Client: What is the target, and where does the binder sit?

Consultant: It is a DUF4315 family protein from Bacillota, possibly just one domain of it. The site is largely helical, mixing hydrophobic side chains with charged ones.

Client: Here are the sequences.

Target: MGAKLERLGAELAKARKKKAEWDSRVKDLERRYREEENSEIHEMVHAANLTPDQLSELLKMFAEDSAPKPETIQSVKEEETTHEN

Starting minibinder: SESEKEYFILLIKLIRKKLKRLDVLYGDYLTPEERREYEEIKREVDRLAELERREAEISDEEFGAVISAARRAQSLYSRVARRAAAQ

A model of the two together, with the target as the first chain:
């Protein structure tokens, strides 16, 4: 009787440890997914030959809510030189 | 023009990426109503993408539609992401 209960307790503890490891992996993968997508967006916007008006409109569309702006769009905006010349 | 067509295509791609990001990161947090809104936006974007492939020029009305779809997708994403972070 006590031996079976002790084995179940040990298996439960082992299962909980594995779940915690998987939870950590999920969080890491979610972060890496966001980072890679931001990199892809940066490449897409940088490669596009947007006019200043198109770029301004793009930034307004994706920045109007309080959500964080894609880093790529802000980076392209900071690199726009025609405005300063 | 080619520049306007390139911009329209870019908007389509960005909306699709936003919807995909929403589904991948927060799909489990969508209410049934939000899932329906997601699907509605996706259908509109697919319609606009097919129209772009068939049309020589993109009308002001079509640009208005794609811009509206972009705003809807961003708003849905932000709303769901904020709720998920609060849980």
């Amino acid at each position: 009787m006590g031996a079976k209960l002790e084995r179940l307790g040990a298996e439960l503890a082992k299962a909980r440890k594995k779940k915690a490891e998987w939870d950590s992996r999920v969080k890491d993968l979610e972060r890496r997914y966001r980072e890679e997508e931001n990199s892809e967006i940066h490449e897409m916007v940088h490669a596009a030959n947007l006019t200043p008006d198109q770029l301004s409109e793009l930034l307004k569309m994706f920045a109007e809510d309080s959500a964080p702006k894609p880093e790529t769009i802000q980076s392209v905006k900071e690199e726009e030189t025609t405005h300063e010349n | 023009s080619e520049s306007e067509k390139e911009y329209f295509i870019l908007l389509i791609k960005l909306i699709r990426k936003k919807l995909k990001r929403l589904d991948v990161l927060y799909g489990d947090y969508l209410t049934p109503e939000e899932r329906r809104e997601y699907e509605e936006i996706k259908r509109e974007v697919d319609r606009l993408a097919e129209l772009e492939r068939r049309e020589a020029e993109i009308s002001d009305e079509e640009f208005g539609a794609v811009i509206s779809a972009a705003r809807r997708a961003q708003s849905l994403y932000s709303r769901v992401a904020r709720r998920a972070a609060a849980q």

Consultant: The binder's first helix runs along the target from Gln54 and Leu50, past Met44, to Tyr33 and Glu30. Its third helix meets target Met61 and Phe62. Every structure and outcome here is a computed prediction, with nothing measured at the bench.

Client: Edits are always to the binder's current lead, initially the starting design. How do glutamate 6 to asparagine and leucine 11 to isoleucine fare?

Consultant: Predicted affinity rises, making this variant the current lead. Position 6 has no stable contact either way, and Ile11 touches target Met61 as leucine does. Binder Ile15 now reaches target Phe62, and binder Ala70 reaches Met61. Snugger hydrophobic packing may explain the gain, though neither edit can be credited alone.

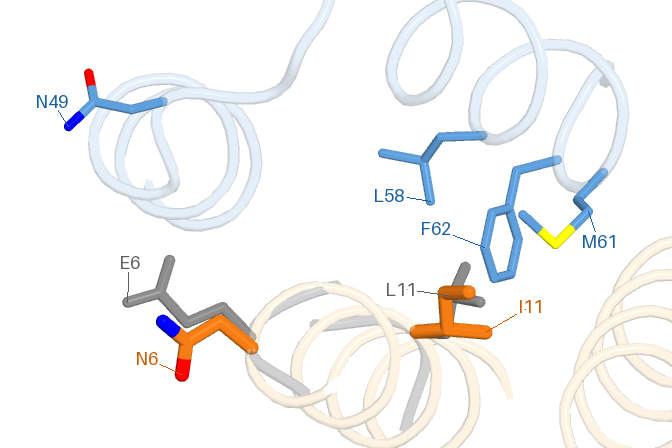
Leucine 11 to isoleucine and glutamate 6 to asparagine appear with target Leu58, Met61 and Phe62 (old side chains gray, new orange, target blue). The close-ups each come from a single predicted structure, whose polar contacts are dashed; the discussion ignores those that don't recur across predictions.

Client: What about isoleucine 67 to aspartate with alanine 70 to leucine?

Consultant: Predicted affinity falls sharply. Asp67 gives up isoleucine's contacts with target Glu57 and Met61, while Leu70 keeps alanine's partners, Met61 and Phe62. Binder Tyr7 loses its hydrogen bonds, and Ile11 its packing. An acid near the target's Glu57 may be repelled, or leucine may crowd the helices apart.

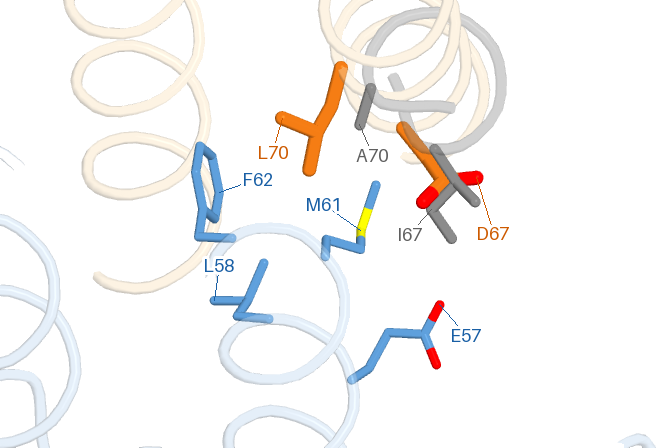
Isoleucine 67 to aspartate and alanine 70 to leucine are shown with target Glu57, Met61 and Phe62.

Client: And glutamine 74 to methionine with arginine 82 to histidine?

Consultant: Predicted binding is essentially unchanged, so the current lead stays. Met74 keeps target Phe62 but drops Ala63, and His82 loses only a glancing touch on target Asp65. A new salt bridge from binder Lys18 to target Glu37 brings no net gain.

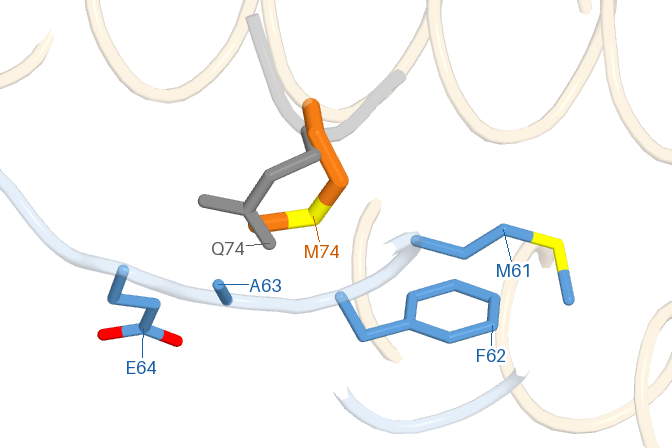
Glutamine 74 to methionine is shown with target Phe62 and Ala63.

Client: Isoleucine 11 to phenylalanine, plus lysine 17 to arginine?

Consultant: That variant ranks far worse. Phe11 still meets target Met61. Arg17 preserves the salt bridge to target Glu40 but loses lysine's packing against Ile41 and Met44, and binder Gln74 leaves target Phe62. Lysine's hydrocarbon stem may matter here, though the bulkier ring at 11 could also be responsible.

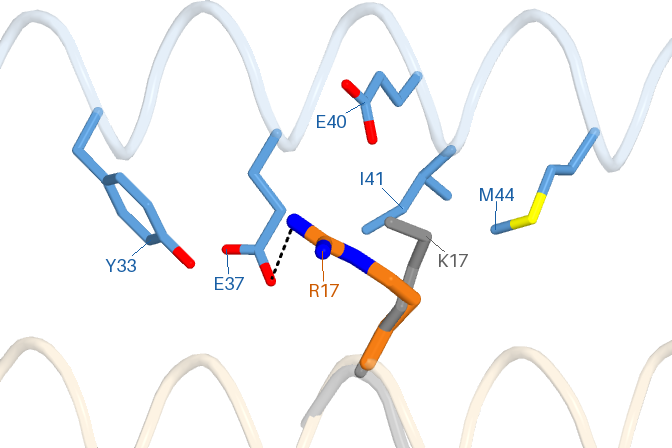
Lysine 17 to arginine appears with target Glu40, Ile41 and Met44.

Client: How about leucine 25 to phenylalanine and isoleucine 67 to lysine?

Consultant: Predicted affinity increases, and this becomes the current lead. Phe25 covers the same target residues as leucine, Glu30, Tyr33 and Arg34, with a broader, flatter surface. Lys67 keeps isoleucine's packing on target Glu57 and Met61 and adds a salt bridge to Glu57. Either could outweigh the hydrogen bonds lost from binder Arg21 and Tyr26.

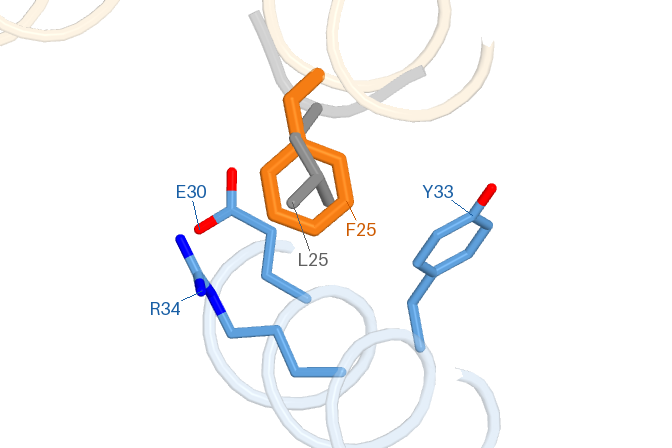
Leucine 25 to phenylalanine is shown with target Glu30, Tyr33 and Arg34.

Client: What happens with leucine 10 to arginine and alanine 70 to tryptophan?

Consultant: Predicted binding is reduced. Arg10 hydrogen-bonds to the backbone of target Met44 but trades Val45 and Leu50 for Ala48 and Leu58. Trp70 leaves target Phe62 for Glu64 and Asp65. The binder shifts, and its Tyr7 loses its hydrogen bonds. Charge in a hydrophobic patch and bulk in alanine's place are both plausible causes.

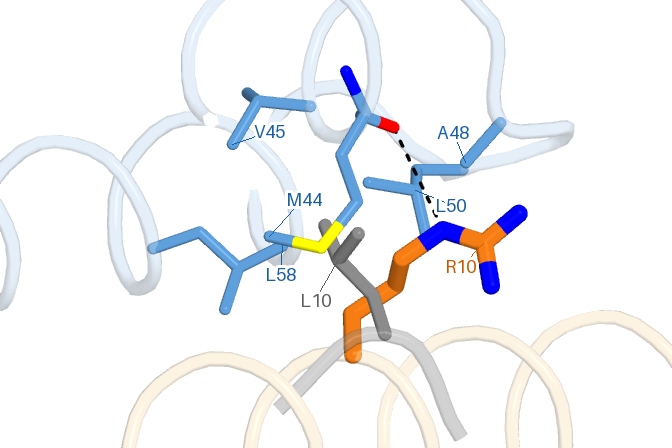
Leucine 10 to arginine appears with target Met44, Val45, Ala48, Leu50 and Leu58.

Client: Lysine 13 to aspartate, with lysine 20 to glutamine?

Consultant: The pair is predicted to be tolerated, without displacing the current lead. Position 13 still leans on target Met44, and position 20 still only grazes target Tyr33. Neither lysine forms a salt bridge to the target, which may be why their charges seem dispensable.

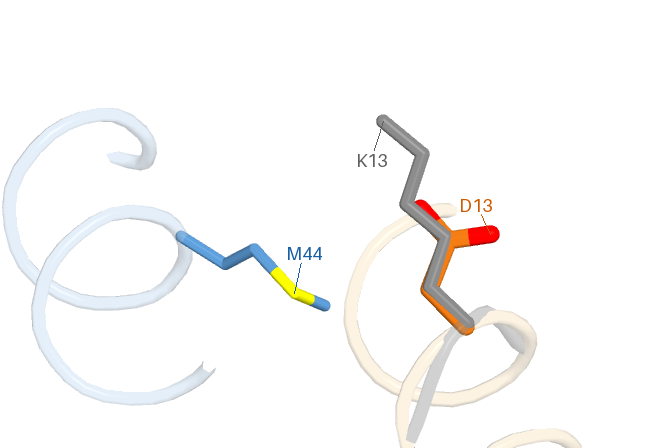
Lysine 13 to aspartate is shown with target Met44.

Client: And tyrosine 7 to arginine with glutamine 74 to tryptophan?

Consultant: Predicted affinity decreases. Tyrosine rests against target Leu50, Gln54 and Leu58 and hydrogen-bonds to Glu57 and the Gln54 backbone; arginine keeps only packing on Gln54. Trp74 reaches out to target Ala67 and Pro68, and the binder repositions. The new contacts apparently cannot replace those lost.

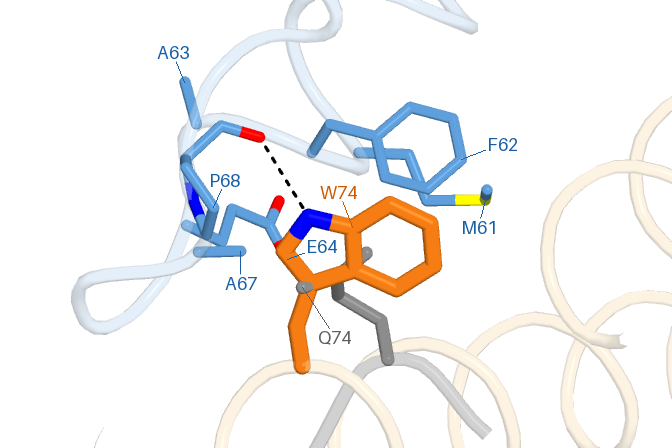
Glutamine 74 to tryptophan appears with target Phe62, Ala63, Ala67 and Pro68.

Client: What of leucine 10 to alanine and phenylalanine 25 back to leucine?

Consultant: The variant ranks worse. Ala10 hardly reaches the target, whereas leucine nestles against its Met44, Val45 and Leu50. Leu25 keeps the ring's partners, but binder Arg21 loses target Tyr33. Both edits remove hydrophobic surface, so either may contribute.

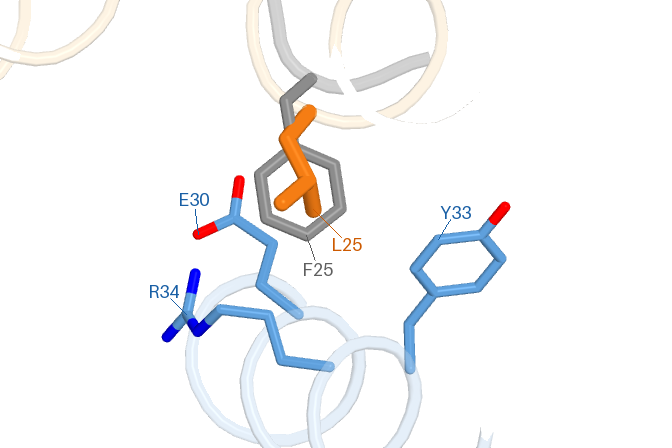
Phenylalanine 25 to leucine is shown with target Glu30, Tyr33 and Arg34.

Client: Lysine 17 to aspartate, together with lysine 20 to isoleucine?

Consultant: These are predicted to be damaging. Asp17 loses the salt bridge to target Glu40 and the packing on Ile41 and Met44, and puts its negative charge near target Glu37. Ile20, like lysine, just brushes target Tyr33, so position 17 is the likelier cause.

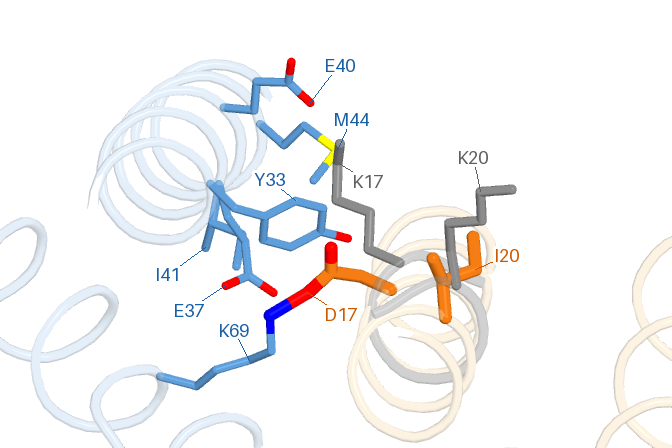
Lysine 17 to aspartate and lysine 20 to isoleucine appear with target Tyr33, Glu37 and Glu40.

Client: How do lysine 17 to tyrosine and arginine 21 to asparagine compare?

Consultant: They rank about level with the current lead, which stays. Tyr17 retains target Ile41 and Met44 and hydrogen-bonds to Glu40. Asn21 likewise replaces a salt bridge, to target Glu37, with a hydrogen bond. This suggests that position 17 can do without charge when packing and a polar link survive.

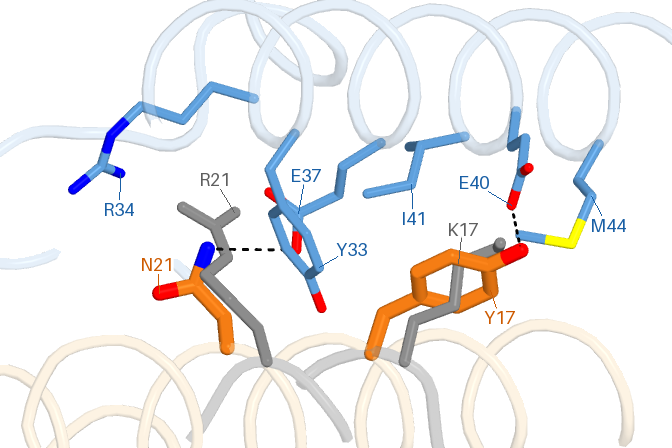
Lysine 17 to tyrosine and arginine 21 to asparagine are shown with target Glu37, Glu40, Ile41 and Met44.

Client: Lysine 17 to proline and arginine 71 to tryptophan?

Consultant: Predicted affinity falls. Pro17 loses all of lysine's partners and only skims target Glu37; proline also lacks the backbone hydrogen a helix needs. Trp71 adds target Lys60 and Pro70 to arginine's Met61 contact, evidently without compensating.

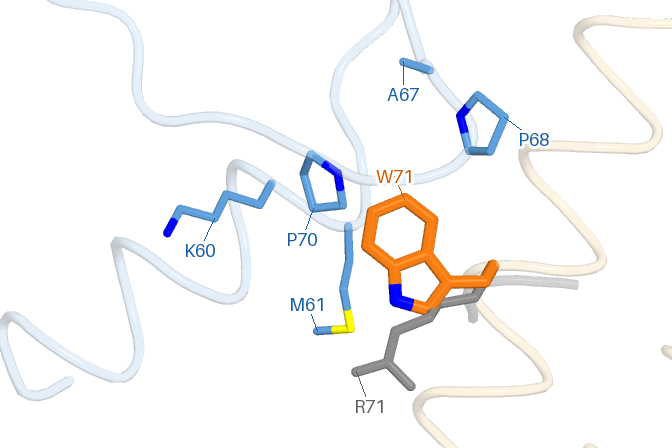
Arginine 71 to tryptophan appears with target Lys60, Met61 and Pro70.

Client: What about leucine 10 to valine with arginine 21 to histidine?

Consultant: Predicted binding is about unchanged, and neither edit is kept. Val10 exchanges target Met44, Val45 and Leu50 for Leu58, so a smaller hydrophobic residue can apparently find another foothold. His21 holds target Glu37 by a hydrogen bond instead of a salt bridge.

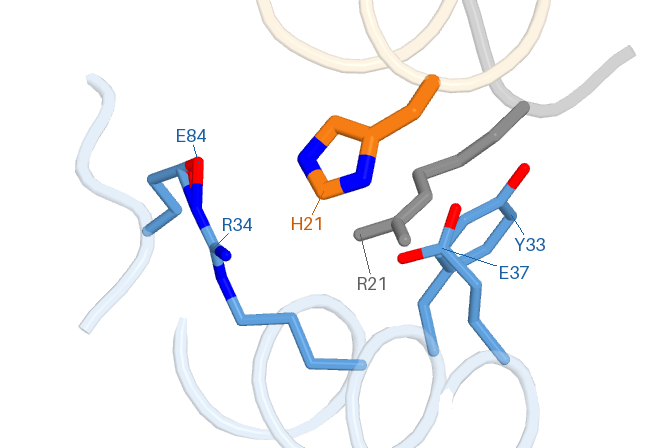
Arginine 21 to histidine is shown with target Tyr33, Arg34 and Glu37.

Client: And leucine 14 to isoleucine with phenylalanine 25 to tyrosine?

Consultant: Predicted affinity decreases steeply. Ile14 keeps target Leu58 and Phe62 but loses Ile41. Tyr25 gains a hydrogen bond to the backbone of target Glu30 but leaves Arg34. Isoleucine branches closer to the backbone and may fit this hydrophobic patch poorly, though the modest contact changes hardly explain so large a drop.

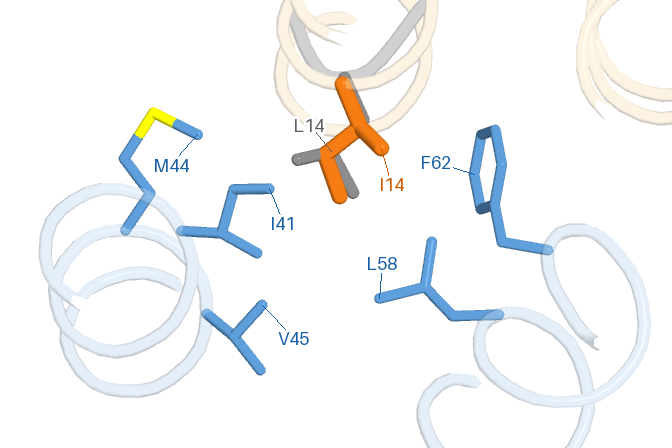
Leucine 14 to isoleucine appears with target Ile41, Leu58 and Phe62.

Client: Arginine 21 to glutamate, plus arginine 71 to valine?

Consultant: Both together are predicted to be tolerated, leaving the current lead in place. Position 21 lies between target Arg34 and Glu37, so reversing its charge swaps which neighbor attracts and which repels, plausibly an even trade. Val71 maintains the contact with target Met61.

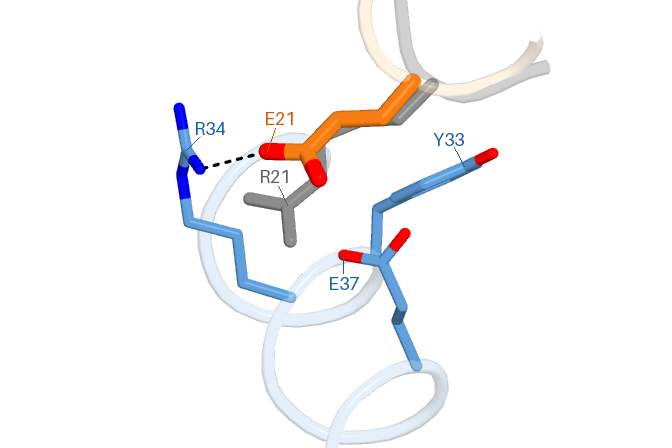
Arginine 21 to glutamate is shown with target Tyr33, Arg34 and Glu37.

Client: How do leucine 10 to methionine and phenylalanine 25 to methionine do?

Consultant: Predicted binding is reduced. Met10 keeps target Met44 and Val45, but both it and binder Tyr7 lose target Leu50. Met25 retains phenylalanine's partners, while binder Arg21 loses target Tyr33. Flexible methionines may pack less firmly than the branched chain and ring they replace.

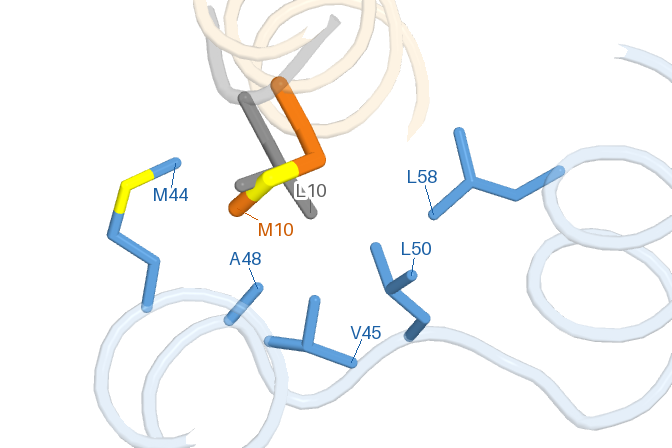
Leucine 10 to methionine appears with target Met44, Val45 and Leu50.

Client: Lysine 67 to threonine with arginine 71 to tyrosine?

Consultant: The variant ranks about the same and is not adopted. Thr67 keeps target Met61 but gives up Glu57, while Tyr71 adds target Lys60 alongside Met61. Either the salt bridge contributes little or the extra packing offsets its loss.

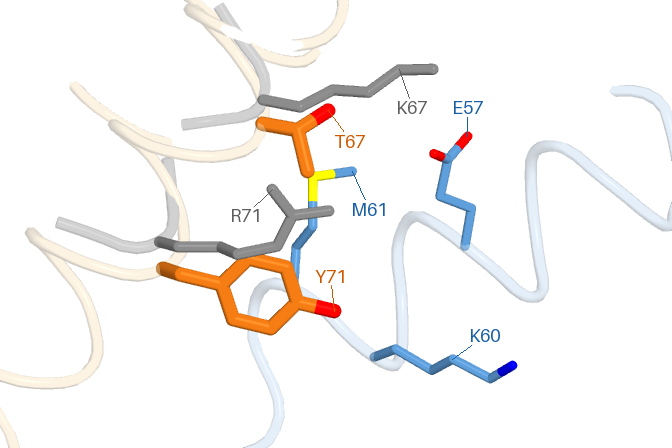
Lysine 67 to threonine and arginine 71 to tyrosine are shown with target Glu57, Lys60 and Met61.

Client: What about tyrosine 7 to leucine and phenylalanine 25 to leucine?

Consultant: The combination is predicted to be damaging. Leu7 touches only target Gln54, losing Leu50, Leu58 and tyrosine's hydrogen bonds. Leu25 keeps target Glu30 and Arg34 but misses Tyr33. Leucine seems a poor substitute for a ring at one or both positions.

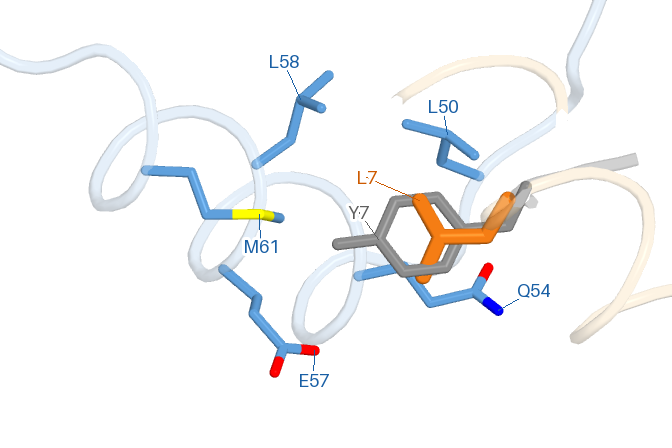
Tyrosine 7 to leucine appears with target Leu50, Gln54, Glu57 and Leu58.

Client: And lysine 18 to leucine with arginine 21 to lysine?

Consultant: Predicted binding is practically unchanged, so the current lead stands. Leu18 turns a faint touch on target Phe62 into real packing, without apparent benefit. Lys21 reproduces arginine's packing on target Tyr33 and its salt bridge to Glu37.

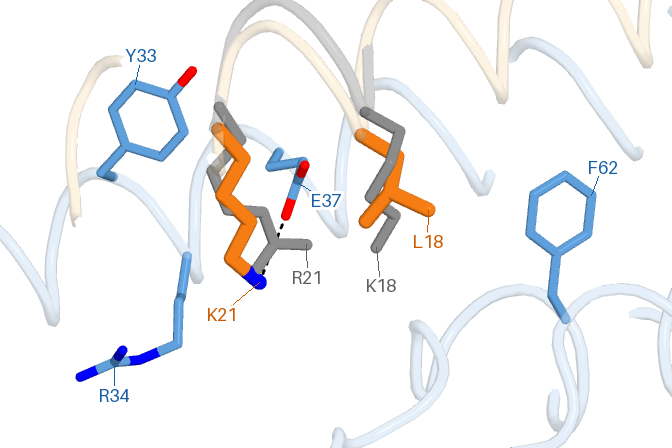
Lysine 18 to leucine and arginine 21 to lysine are shown with target Tyr33, Glu37 and Phe62.

Client: Which design comes out best overall?

Consultant: The one carrying glutamate 6 to asparagine, leucine 11 to isoleucine, leucine 25 to phenylalanine and isoleucine 67 to lysine. It ranks far better than the start, with a confidently predicted interface.

Final sequence: SESEKNYFILIIKLIRKKLKRLDVFYGDYLTPEERREYEEIKREVDRLAELERREAEISDEEFGAVKSAARRAQSLYSRVARRAAAQ

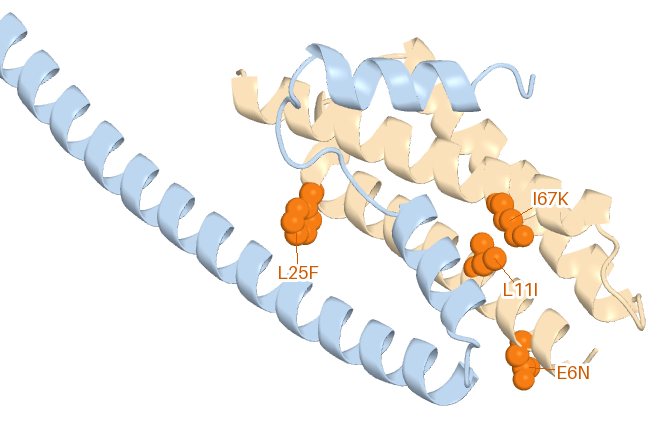
The final complex shows the target in pale blue, the binder in pale orange and side chains differing from the start as orange spheres.

Client: So what does this target want from a binder?

Consultant: Edits come in pairs, so single positions are inferences. The predictions favor a hydrophobic stripe on the binder's first helix: leucine or valine at 10, Ile11 against target Met61, and Leu14 against target Ile41, Leu58 and Phe62. Rings suit its ends, with binder Tyr7 packing and hydrogen-bonding around target Gln54, and Phe25 beside target Tyr33 and Arg34.

Binder position 17 does best with lysine or tyrosine, which cover target Ile41 and Met44 while engaging Glu40. On the third helix, the predictions favor a small Ala70, and Lys67 near target Glu57, with threonine tolerated. Binder positions 13, 18, 20, 21 and 71 look more permissive. They discourage aspartate at 17 or 67, proline at 17, arginine at 7, 10 or 17, and extra bulk at 11 or 70.